# Mutating a nanobody against aminoacrylate peracid reductase

The target, aminoacrylate peracid reductase from Pseudomonadota: MIQGLHRFHVGDRLSEMAVFNGTVYLAGQVPDDASQDIRGQTRQVLAAIERLLGEAGTDKAHILMAQIFLADLADFDGMNDVWDDWVAPGDAPPRATVQARLARPEWRIEIVVTAAISAGA

The starting binder, a nanobody (VHH): EVQLVESGGGLVQPGGSLRLSCAASGFPIDKAVMSWVRQAPGKGLEWIGRILLLGKVEYNPSLKSLVTISRDNSKNTLYLQMNSLRAEDTATYYCARDSYPRGKGSGGGLEYWGQGTTVTVSS

Co-folded model of the target and the binder:
């Protein structure tokens, strides 16, 4: 049953995941190792997203919306190199990419995702 | 601290059935992805399957018809039901928390292993 609100990976300040009415809401994902360049940081963020979606029984093909925040728009092409290789063929999600000053100066990227849980998930 | 304790192993005849248990402490069983794996004598680890946060189960395709994974959240316990056991199912069986995702069908990223419970299938 996926009725009601479920929270997972709950810390003092935030939950990494909430599930309500068949929809997964992920906290904004940032790189664990921010010493890497934009391609490395993007790989870490996408891997974390993929892990969290899989834990909920869904996957990147069921992403409803991806909001990408870049600290510097000069990183747009490097981020897209990784993203384009990662997306599910035929199931690229709706996406917005904008510049924003992120909460820590070493973070080059943050991605916020919502996703559907399919009936067969 | 997190602990997992497997039980229910033993000697069983070919064609028999056995249910293994994995009692979890230190965390609610339904707040983590959980896996079963096994290791036959002298062999590597073989991933059996996993139960996801919302209850969906993913199985190793080669074992899917032989096993059923379930959990009882009120007892904080994970189960592995095995049917139609064969000599090749002789192994030590472990439960572990699963650091999904390694792709569906993968058993990588397992942590907090128990000591295991041994199943011997012998006539």
């Amino acid at each position: 049953m996926i009725q009601g609100l479920h929270r997972f990976h709950v810390g003092d300040r935030l939950s990494e995941m909430a599930v309500f009415n068949g929809t997964v809401y992920l906290a904004g994902q940032v790189p664990d190792d921010a010493s890497q360049d934009i391609r490395g940081q993007t790989r870490q963020v996408l891997a974390a997203i993929e892990r969290l979606l899989g834990e909920a029984g869904t996957d990147k093909a069921h992403i409803l919306m991806a909001q990408i925040f870049l600290a510097d728009l000069a990183d747009f092409d490097g981020m897209n190199d990784v993203w384009d290789d990662w997306v599910a063929p035929g199931d690229a999600p709706p996406r917005a990419t904008v510049q924003a000053r992120l909460a820590r100066p070493e973070w080059r990227i943050e991605i916020v995702v919502t996703a559907a849980i399919s009936a067969g998930a | 601290e997190v602990q997992l304790v497997e039980s229910g192993g033993g000697l069983v005849q070919p064609g028999g059935s056995l249910r293994l248990s994995c009692a979890a402490s230190g965390f609610p069983i339904d707040k983590a992805v959980m896996s079963w794996v096994r290791q036959a004598p002298g062999k590597g680890l073989e991933w059996i399957g996993r139960i996801l946060l919302l209850g969906k189960v993913e199985y190793n395709p080669s074992l899917k018809s032989l096993v059923t994974i379930s959990r009882d959240n009120s007892k904080n316990t994970l189960y592995l039901q095995m049917n139609s056991l064969r000599a090749e199912d002789t192994a030590t069986y472990y439960c572990a928390r699963d650091s999904y995702p390694r792709g569906k069908g993968s058993g990588g990223g397992l942590e907090y292993w128990g000591q295991g419970t041994t199943v011997t299938v012998s006539s």

The site paired a target helix, bearing Arg51, Glu55 and Ala56, with strands bearing the hydrophobic Phe8, Met17 and Val19. At the start, the binder's CDR2 loop rested Leu53 and Leu54 on this surface. In CDR1, Lys31 lay against target Phe8, and Val33 against target Glu55.

All structures and binding outcomes here were computed, not measured in an experiment. Residues are numbered sequentially along each chain, not by an antibody scheme. Each mutant was compared with the baseline, the best design up to that point.

## 1. Val33 to His, Leu52 to Tyr, Pro101 to Phe

Modelling these three mutations suggested far poorer binding. Binder Val33 had rested on target Glu55, while Leu52 grazed target Gly54, Glu55 and Gly57, and Pro101 in CDR3 grazed target Arg51. The mutant could not be placed reliably on the target. Three bulkier rings may have crowded the helix, but their effects could not be separated.

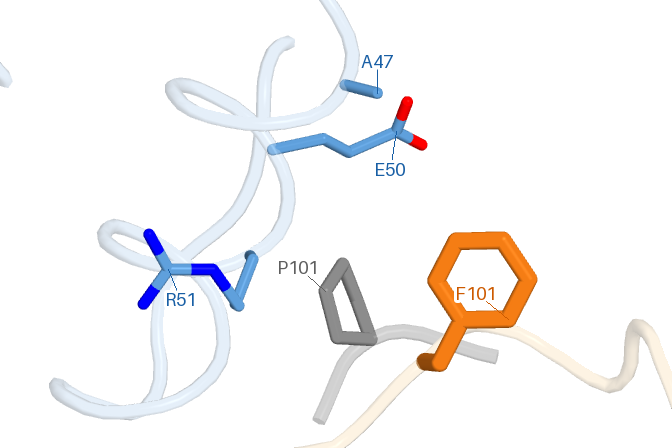
Pro101 to Phe, overlaid on the baseline pose, with the old side chain gray, the new one orange, and target Ala47, Glu50 and Arg51 blue. Here and below, any dashes link polar atoms that lie close in one sampled model; the discussion ignores those that don't recur across predictions.

## 2. Leu110 to Phe

With Phe at position 110, predicted binding appeared essentially unaffected. Neither side chain at this CDR3 position made a lasting target contact, so the ring had little to act on. The baseline kept Leu.

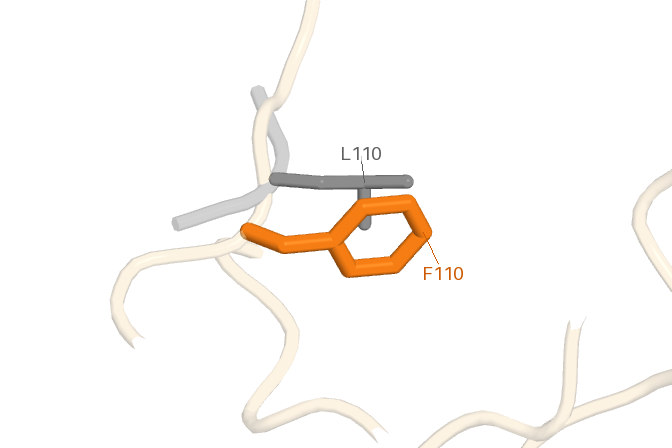
Leu110 to Phe, with no target residue near enough to draw.

## 3. Leu52 to Arg, Leu54 to Tyr, Pro101 to Gln

Following these mutations, the target was expected to be bound far worse than by the baseline. Binder Leu54 had sat among target Phe8, Val19 and Ala56, whereas Leu52 and Pro101 made only glancing contacts. No dependable complex emerged. A large ring with a polar tip may have suited that greasy patch poorly, though Tyr54 was not tested alone.

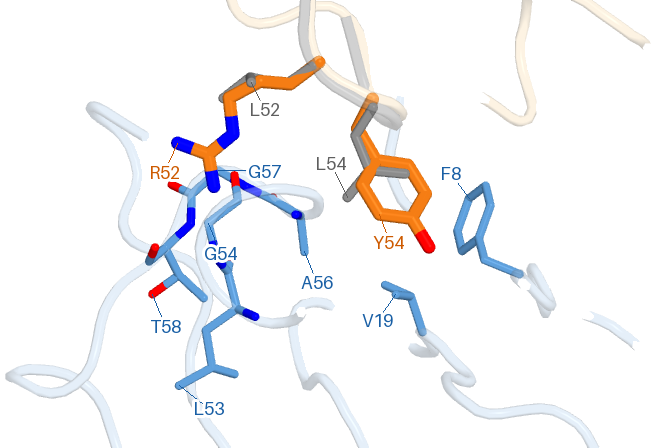
Leu54 to Tyr and Leu52 to Arg, overlaid on the baseline pose, near target Phe8, Val19, Gly54 and Ala56.

## 4. Leu52 to His, Leu53 to Val, Tyr100 to Gln

This combination was predicted to make the nanobody bind far worse. Binder Leu53 had pressed against target Phe8, Met17 and Glu55, while Leu52 and the CDR3 residue Tyr100 brushed the helix. The mutant's position was uncertain. The shorter Val may not have reached Leu53's partners, but either other mutation could have contributed.

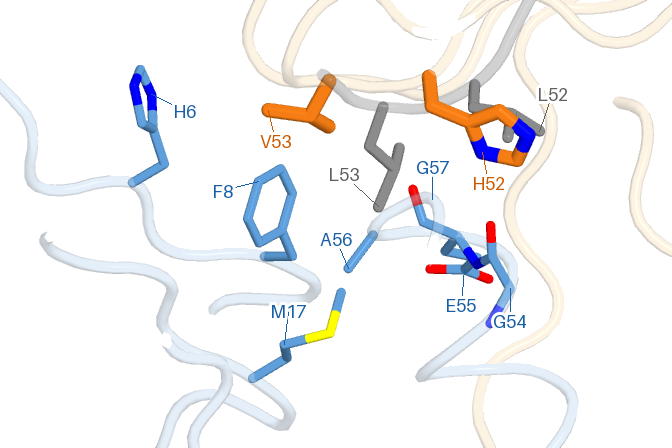
Leu53 to Val and Leu52 to His, near target Phe8, Met17, Gly54 and Glu55.

## 5. Leu53 to Ala

Modelling this truncation suggested far poorer binding. Besides fitting against target Phe8 and Met17, Leu53 had touched target Glu55 and shared a backbone-to-backbone hydrogen bond with it. Ala retained the atoms for that bond, yet gave no convincing complex. The leucine's nonpolar bulk therefore probably helped hold the loop in place.

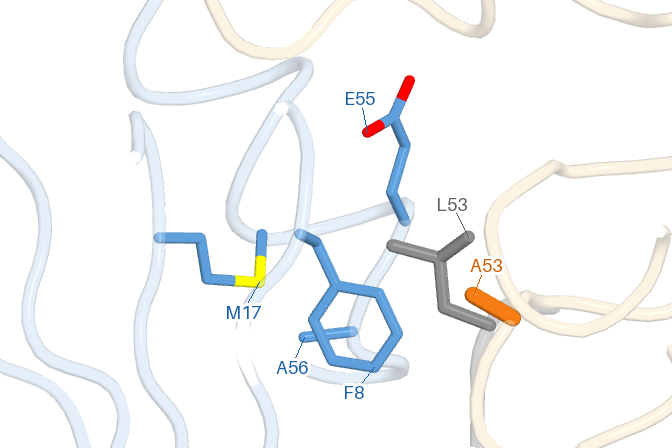
Leu53 to Ala, overlaid on the baseline pose, near target Phe8, Met17, Glu55 and Ala56.

## 6. Leu54 to Val, Tyr100 to Phe

In the presence of this pair, predicted binding appeared greatly diminished. Val shortened the side chain that had reached target Phe8, Val19 and Ala56, and Phe removed the hydroxyl from a ring that had skimmed target Arg51 and Glu55. Both changes were conservative, yet no trustworthy arrangement remained. Lost reach at position 54 was a plausible but unproven cause.

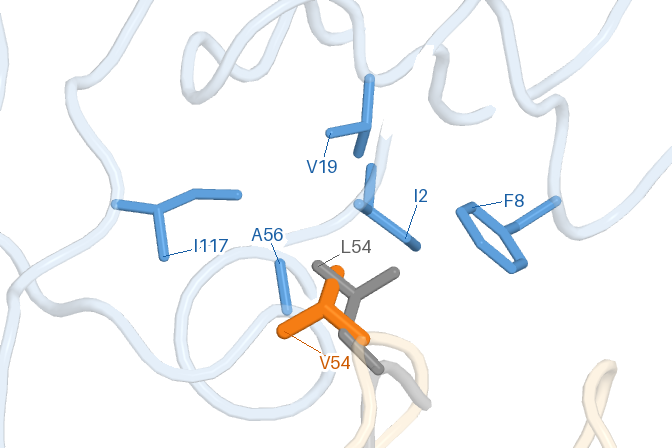
Leu54 to Val, near target Phe8, Val19, Ala56 and Ile117.

## 7. Leu54 to His, Tyr100 to Val, Pro101 to Asn

After these mutations, the target was expected to be held far more weakly. A polar ring replaced the leucine on the target's hydrophobic patch, and two light CDR3 contacts with target Arg51 were altered as well. Burying His may have been costly, but without a reliable complex the cause stayed open.

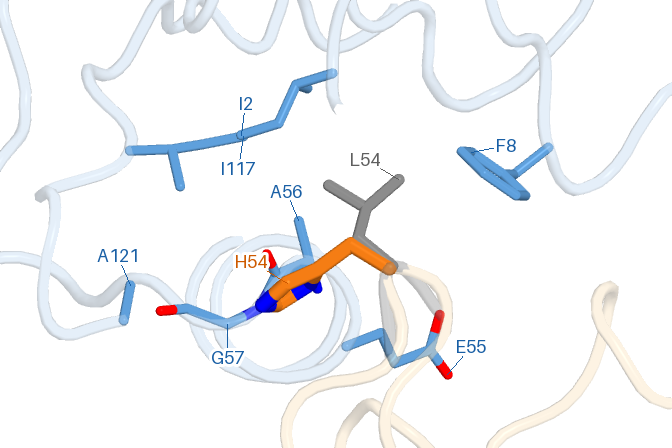
Leu54 to His, overlaid on the baseline pose, near target Ile2, Phe8, Ala56 and Ile117.

## 8. Leu52 to Arg, Tyr100 to Gln

These two mutations made the nanobody bind far worse in the prediction. Both original residues had only brushed the target around Glu55, yet the mutant found no well-defined placement. Such slight contacts did not explain so large a loss.

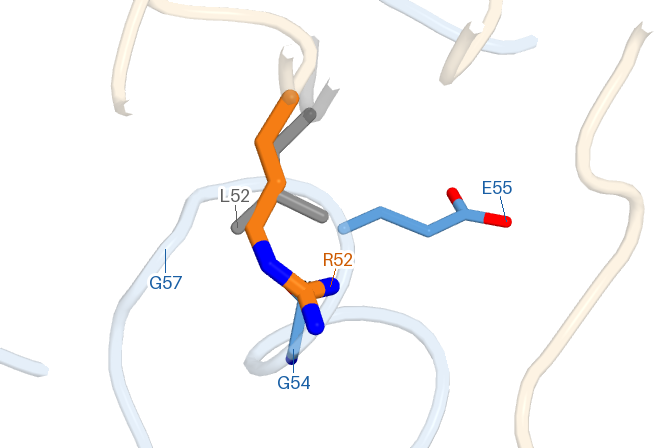
Leu52 to Arg, near target Gly54, Glu55 and Gly57.

## 9. Leu52 to His

Modelling this mutation alone suggested far poorer binding. Binder Leu52 had lain lightly against target Gly54, Glu55 and Gly57, and His left no credible complex. This position thus mattered more than its contacts implied. Perhaps leucine fitted the end of the helix, or supported CDR2, in a way that polar or larger side chains could not.

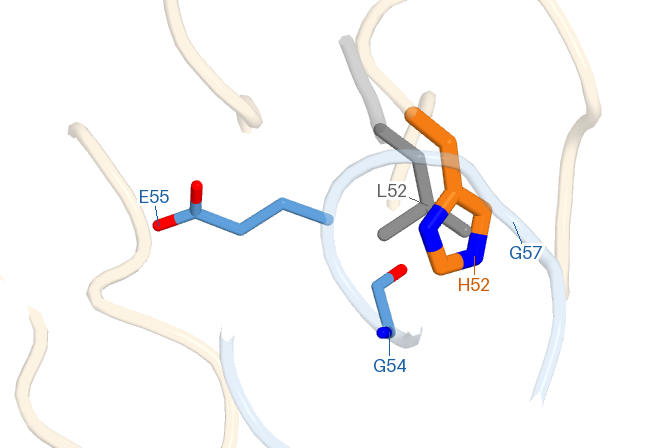
Leu52 to His, near target Gly54, Glu55 and Gly57.

## 10. Glu111 to Asp

With Asp at position 111, predicted binding appeared enhanced. Neither acid at this CDR3 position contacted the target steadily, but the nanobody shifted, and its Tyr100 came to rest on target Leu52. The shorter side chain probably acted indirectly, through the shape of the loop. Asp111 entered the baseline.

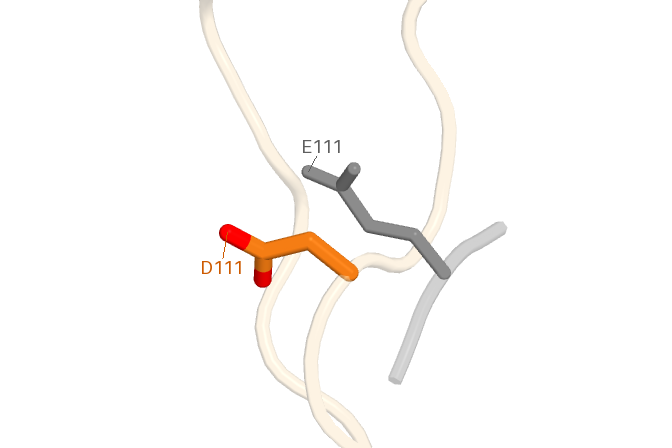
Glu111 to Asp, with no target residue near enough to draw.

## 11. Leu53 to Phe

Following this enlargement, the target was expected to be bound worse than by the baseline. Phe kept the leucine's contacts and backbone hydrogen bond, and also reached target His9. However, neighbouring binder Leu54 lost its hold on target Val19 and Ala56. The ring seemed to gain its contact at its neighbour's expense, and Leu53 stayed.

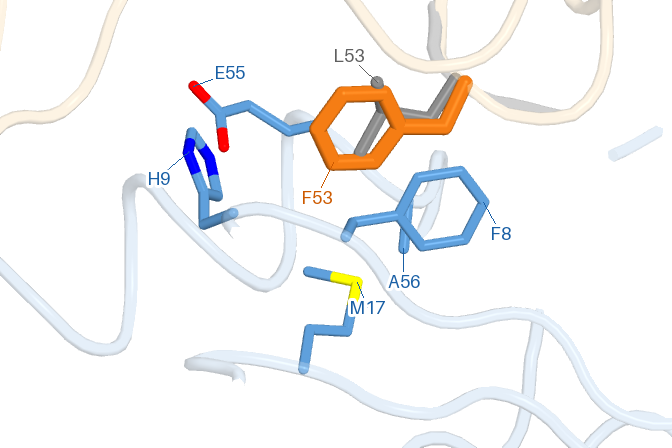
Leu53 to Phe, near target Phe8, His9, Met17 and Glu55.

## 12. Leu52 to Glu, Leu54 to Ile, Tyr100 to Ser

This set was predicted to make the nanobody bind far worse. In the baseline, binder Leu52 now leaned on target Glu55, Leu54 also reached target Ile2 and Ile117, and Tyr100 lay among target His9, Glu16, Arg51 and Leu52. The mutant could not be positioned with confidence. Repulsion between Glu52 and target Glu55 was one possible cause, and altered branching at position 54 another.

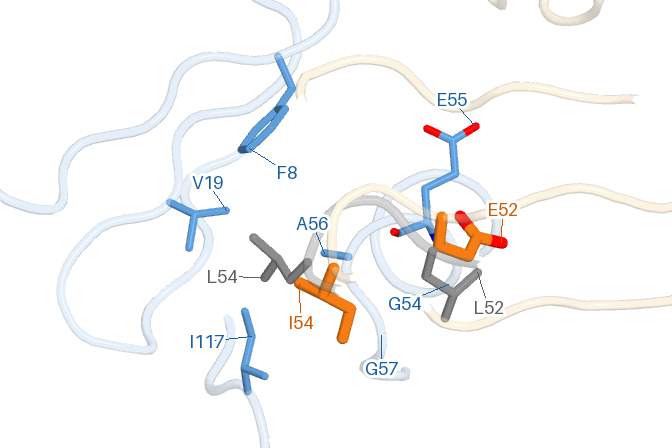
Leu54 to Ile and Leu52 to Glu, near target Phe8, Val19, Glu55 and Ile117.

## 13. Leu54 to Met, Tyr100 to Glu

Modelling this pair suggested roughly unchanged binding. Met54 kept target Phe8 and Val19 and gained His6, while giving up Ile2, Ala56 and Ile117. Glu100 merely grazed target His9. Flexible, nonpolar Met plausibly stood in for Leu, but the contacts did not explain why losing the tyrosine was tolerated. Neither mutation was kept.

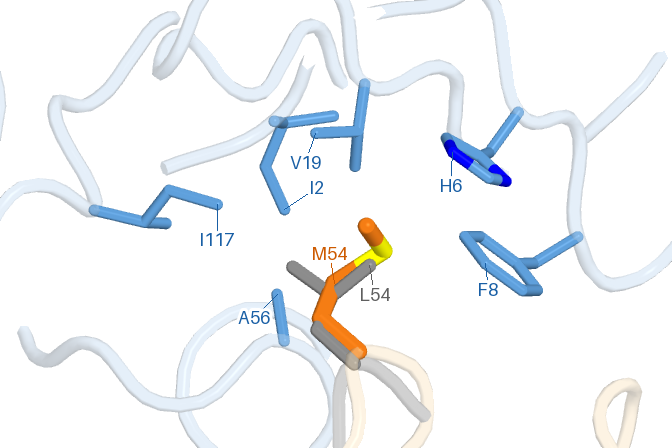
Leu54 to Met, near target His6, Phe8, Val19 and Ala56.

## 14. Val57 to Ala, Asp98 to Glu, Leu110 to Phe

In the presence of these mutations, predicted binding appeared enhanced. Asp98 in CDR3 had formed a salt bridge with target Arg51 but sat near the like charge of target Glu55. Glu98 did neither, and binder positions 57 (CDR2) and 110 made no lasting contact before or after.

Binder Tyr100 gained a hydrogen bond to target Glu16, and Pro101 replaced it against target Arg51. A rearranged CDR3 may have explained the gain, although no single mutation could be credited. All three entered the baseline.

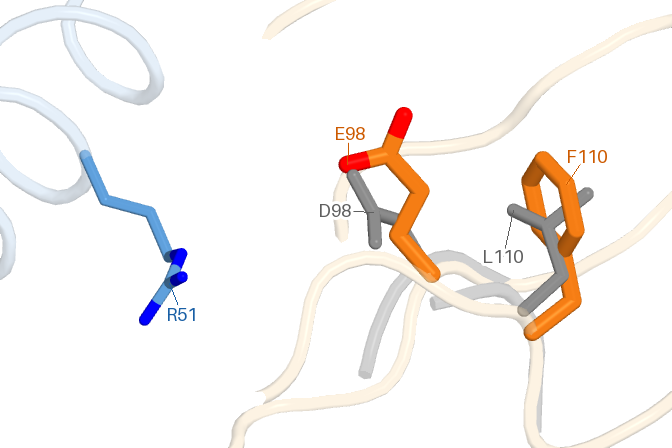
Asp98 to Glu and Leu110 to Phe, with target Arg51.

## 15. Ala57 to Val, Pro101 to Glu

After these mutations, the target was expected to be bound better than by the baseline. The restored Val57 had no stable target contact, and neither did Glu101, although Pro101 had rested on target Arg51.

The gains lay elsewhere in CDR3. Arg102 hydrogen-bonded to the backbone of target Gly28, Lys104 formed a salt bridge with target Asp32, and Tyr100 returned to target Arg51 while losing its hydrogen bond to Glu16. Removing proline may have freed the loop, though that change was not isolated. Both mutations were carried forward.

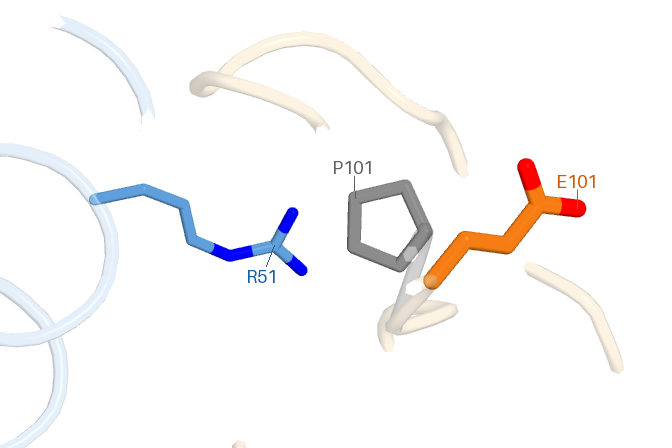
Pro101 to Glu, with target Arg51.

## 16. Asp30 to Glu, Leu54 to Asp, Arg102 to Lys

Together these mutations were predicted to make the nanobody bind far worse. Asp30 in CDR1 had only skimmed target Phe8, but Leu54 had covered the hydrophobic patch, and Arg102 had combined a salt bridge to target Glu16 with its bond to Gly28. No reliable complex remained. Asp54 may have resisted burial, and Lys may have lacked arginine's ability to span both partners. The baseline stood.

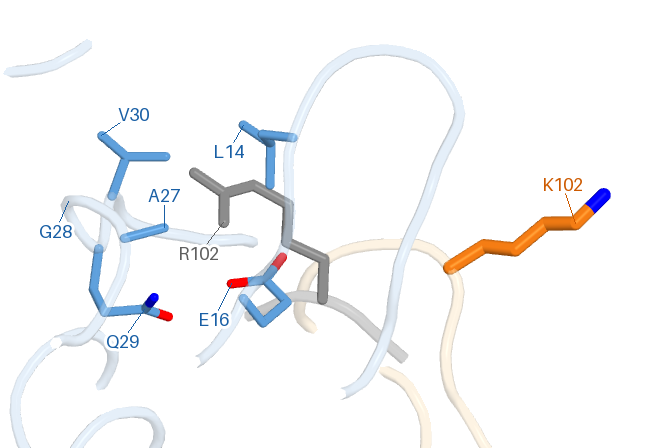
Arg102 to Lys, overlaid on the baseline pose, near target Leu14, Glu16, Gly28 and Val30.

## 17. Lys31 to Asp, Tyr100 to Asp

Modelling these two aspartates suggested far poorer binding. Lys31 had touched target Phe8 and hydrogen-bonded to the backbone of target Arg7, whereas Asp31 bonded to the backbone of target His9. Asp100 also bonded to His9, but lost the tyrosine's contacts with target Glu16, Arg51 and Leu52.

Elsewhere, binder Leu54 traded target Ala56 for His6, and Arg102 no longer lay against target Glu16. Lys104 lost its salt bridge to target Asp32, which bonded to the backbone of binder Gly103 instead. Since Glu100 had been tolerated in mutant 13, negative charge at that position seemed an insufficient explanation. Neither mutation was kept.

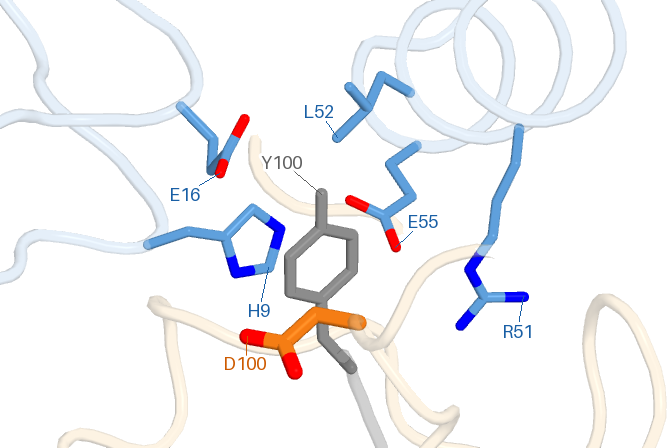
Tyr100 to Asp, near target His9, Glu16, Arg51, Leu52 and Glu55.

## The final design and what the target wanted

The best design was mutant 15: EVQLVESGGGLVQPGGSLRLSCAASGFPIDKAVMSWVRQAPGKGLEWIGRILLLGKVEYNPSLKSLVTISRDNSKNTLYLQMNSLRAEDTATYYCARESYERGKGSGGGFDYWGQGTTVTVSS

It differed from the start by Asp98 to Glu, Pro101 to Glu, Leu110 to Phe and Glu111 to Asp, all in CDR3. It was predicted to bind far better than the starting nanobody, with a confidently modelled interface.

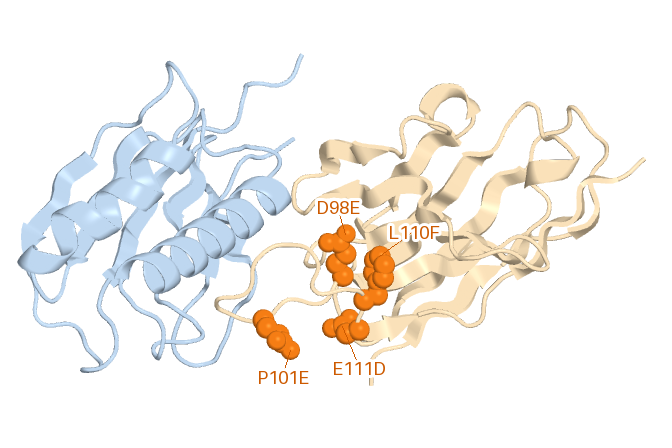
The final complex, with the target pale blue, the binder pale orange, and side chains that differ from the start as orange spheres.

The predictions favored a nonpolar CDR2 anchor: Leu52 against target Glu55, Leu53 against target Phe8 and Met17, and Leu, or possibly Met, at position 54 against target Phe8 and Val19. Lys31 and Val33 flanked this anchor, though neither was tested alone. In CDR3, the favored design paired basic Arg102 and Lys104 with target Glu16 and Asp32, and offered the backbones of Ser99 and Gly105 to target Arg51. Tyr100 made broad contact but did not appear indispensable.

The predictions argued against His at position 52 and against Ala or Phe at 53. Combined mutants also cast doubt on other polar residues at 52, and on polar or beta-branched ones at 54. Every predicted gain left the three leucines intact and included a CDR3 mutation that seemed to help other residues reach the target.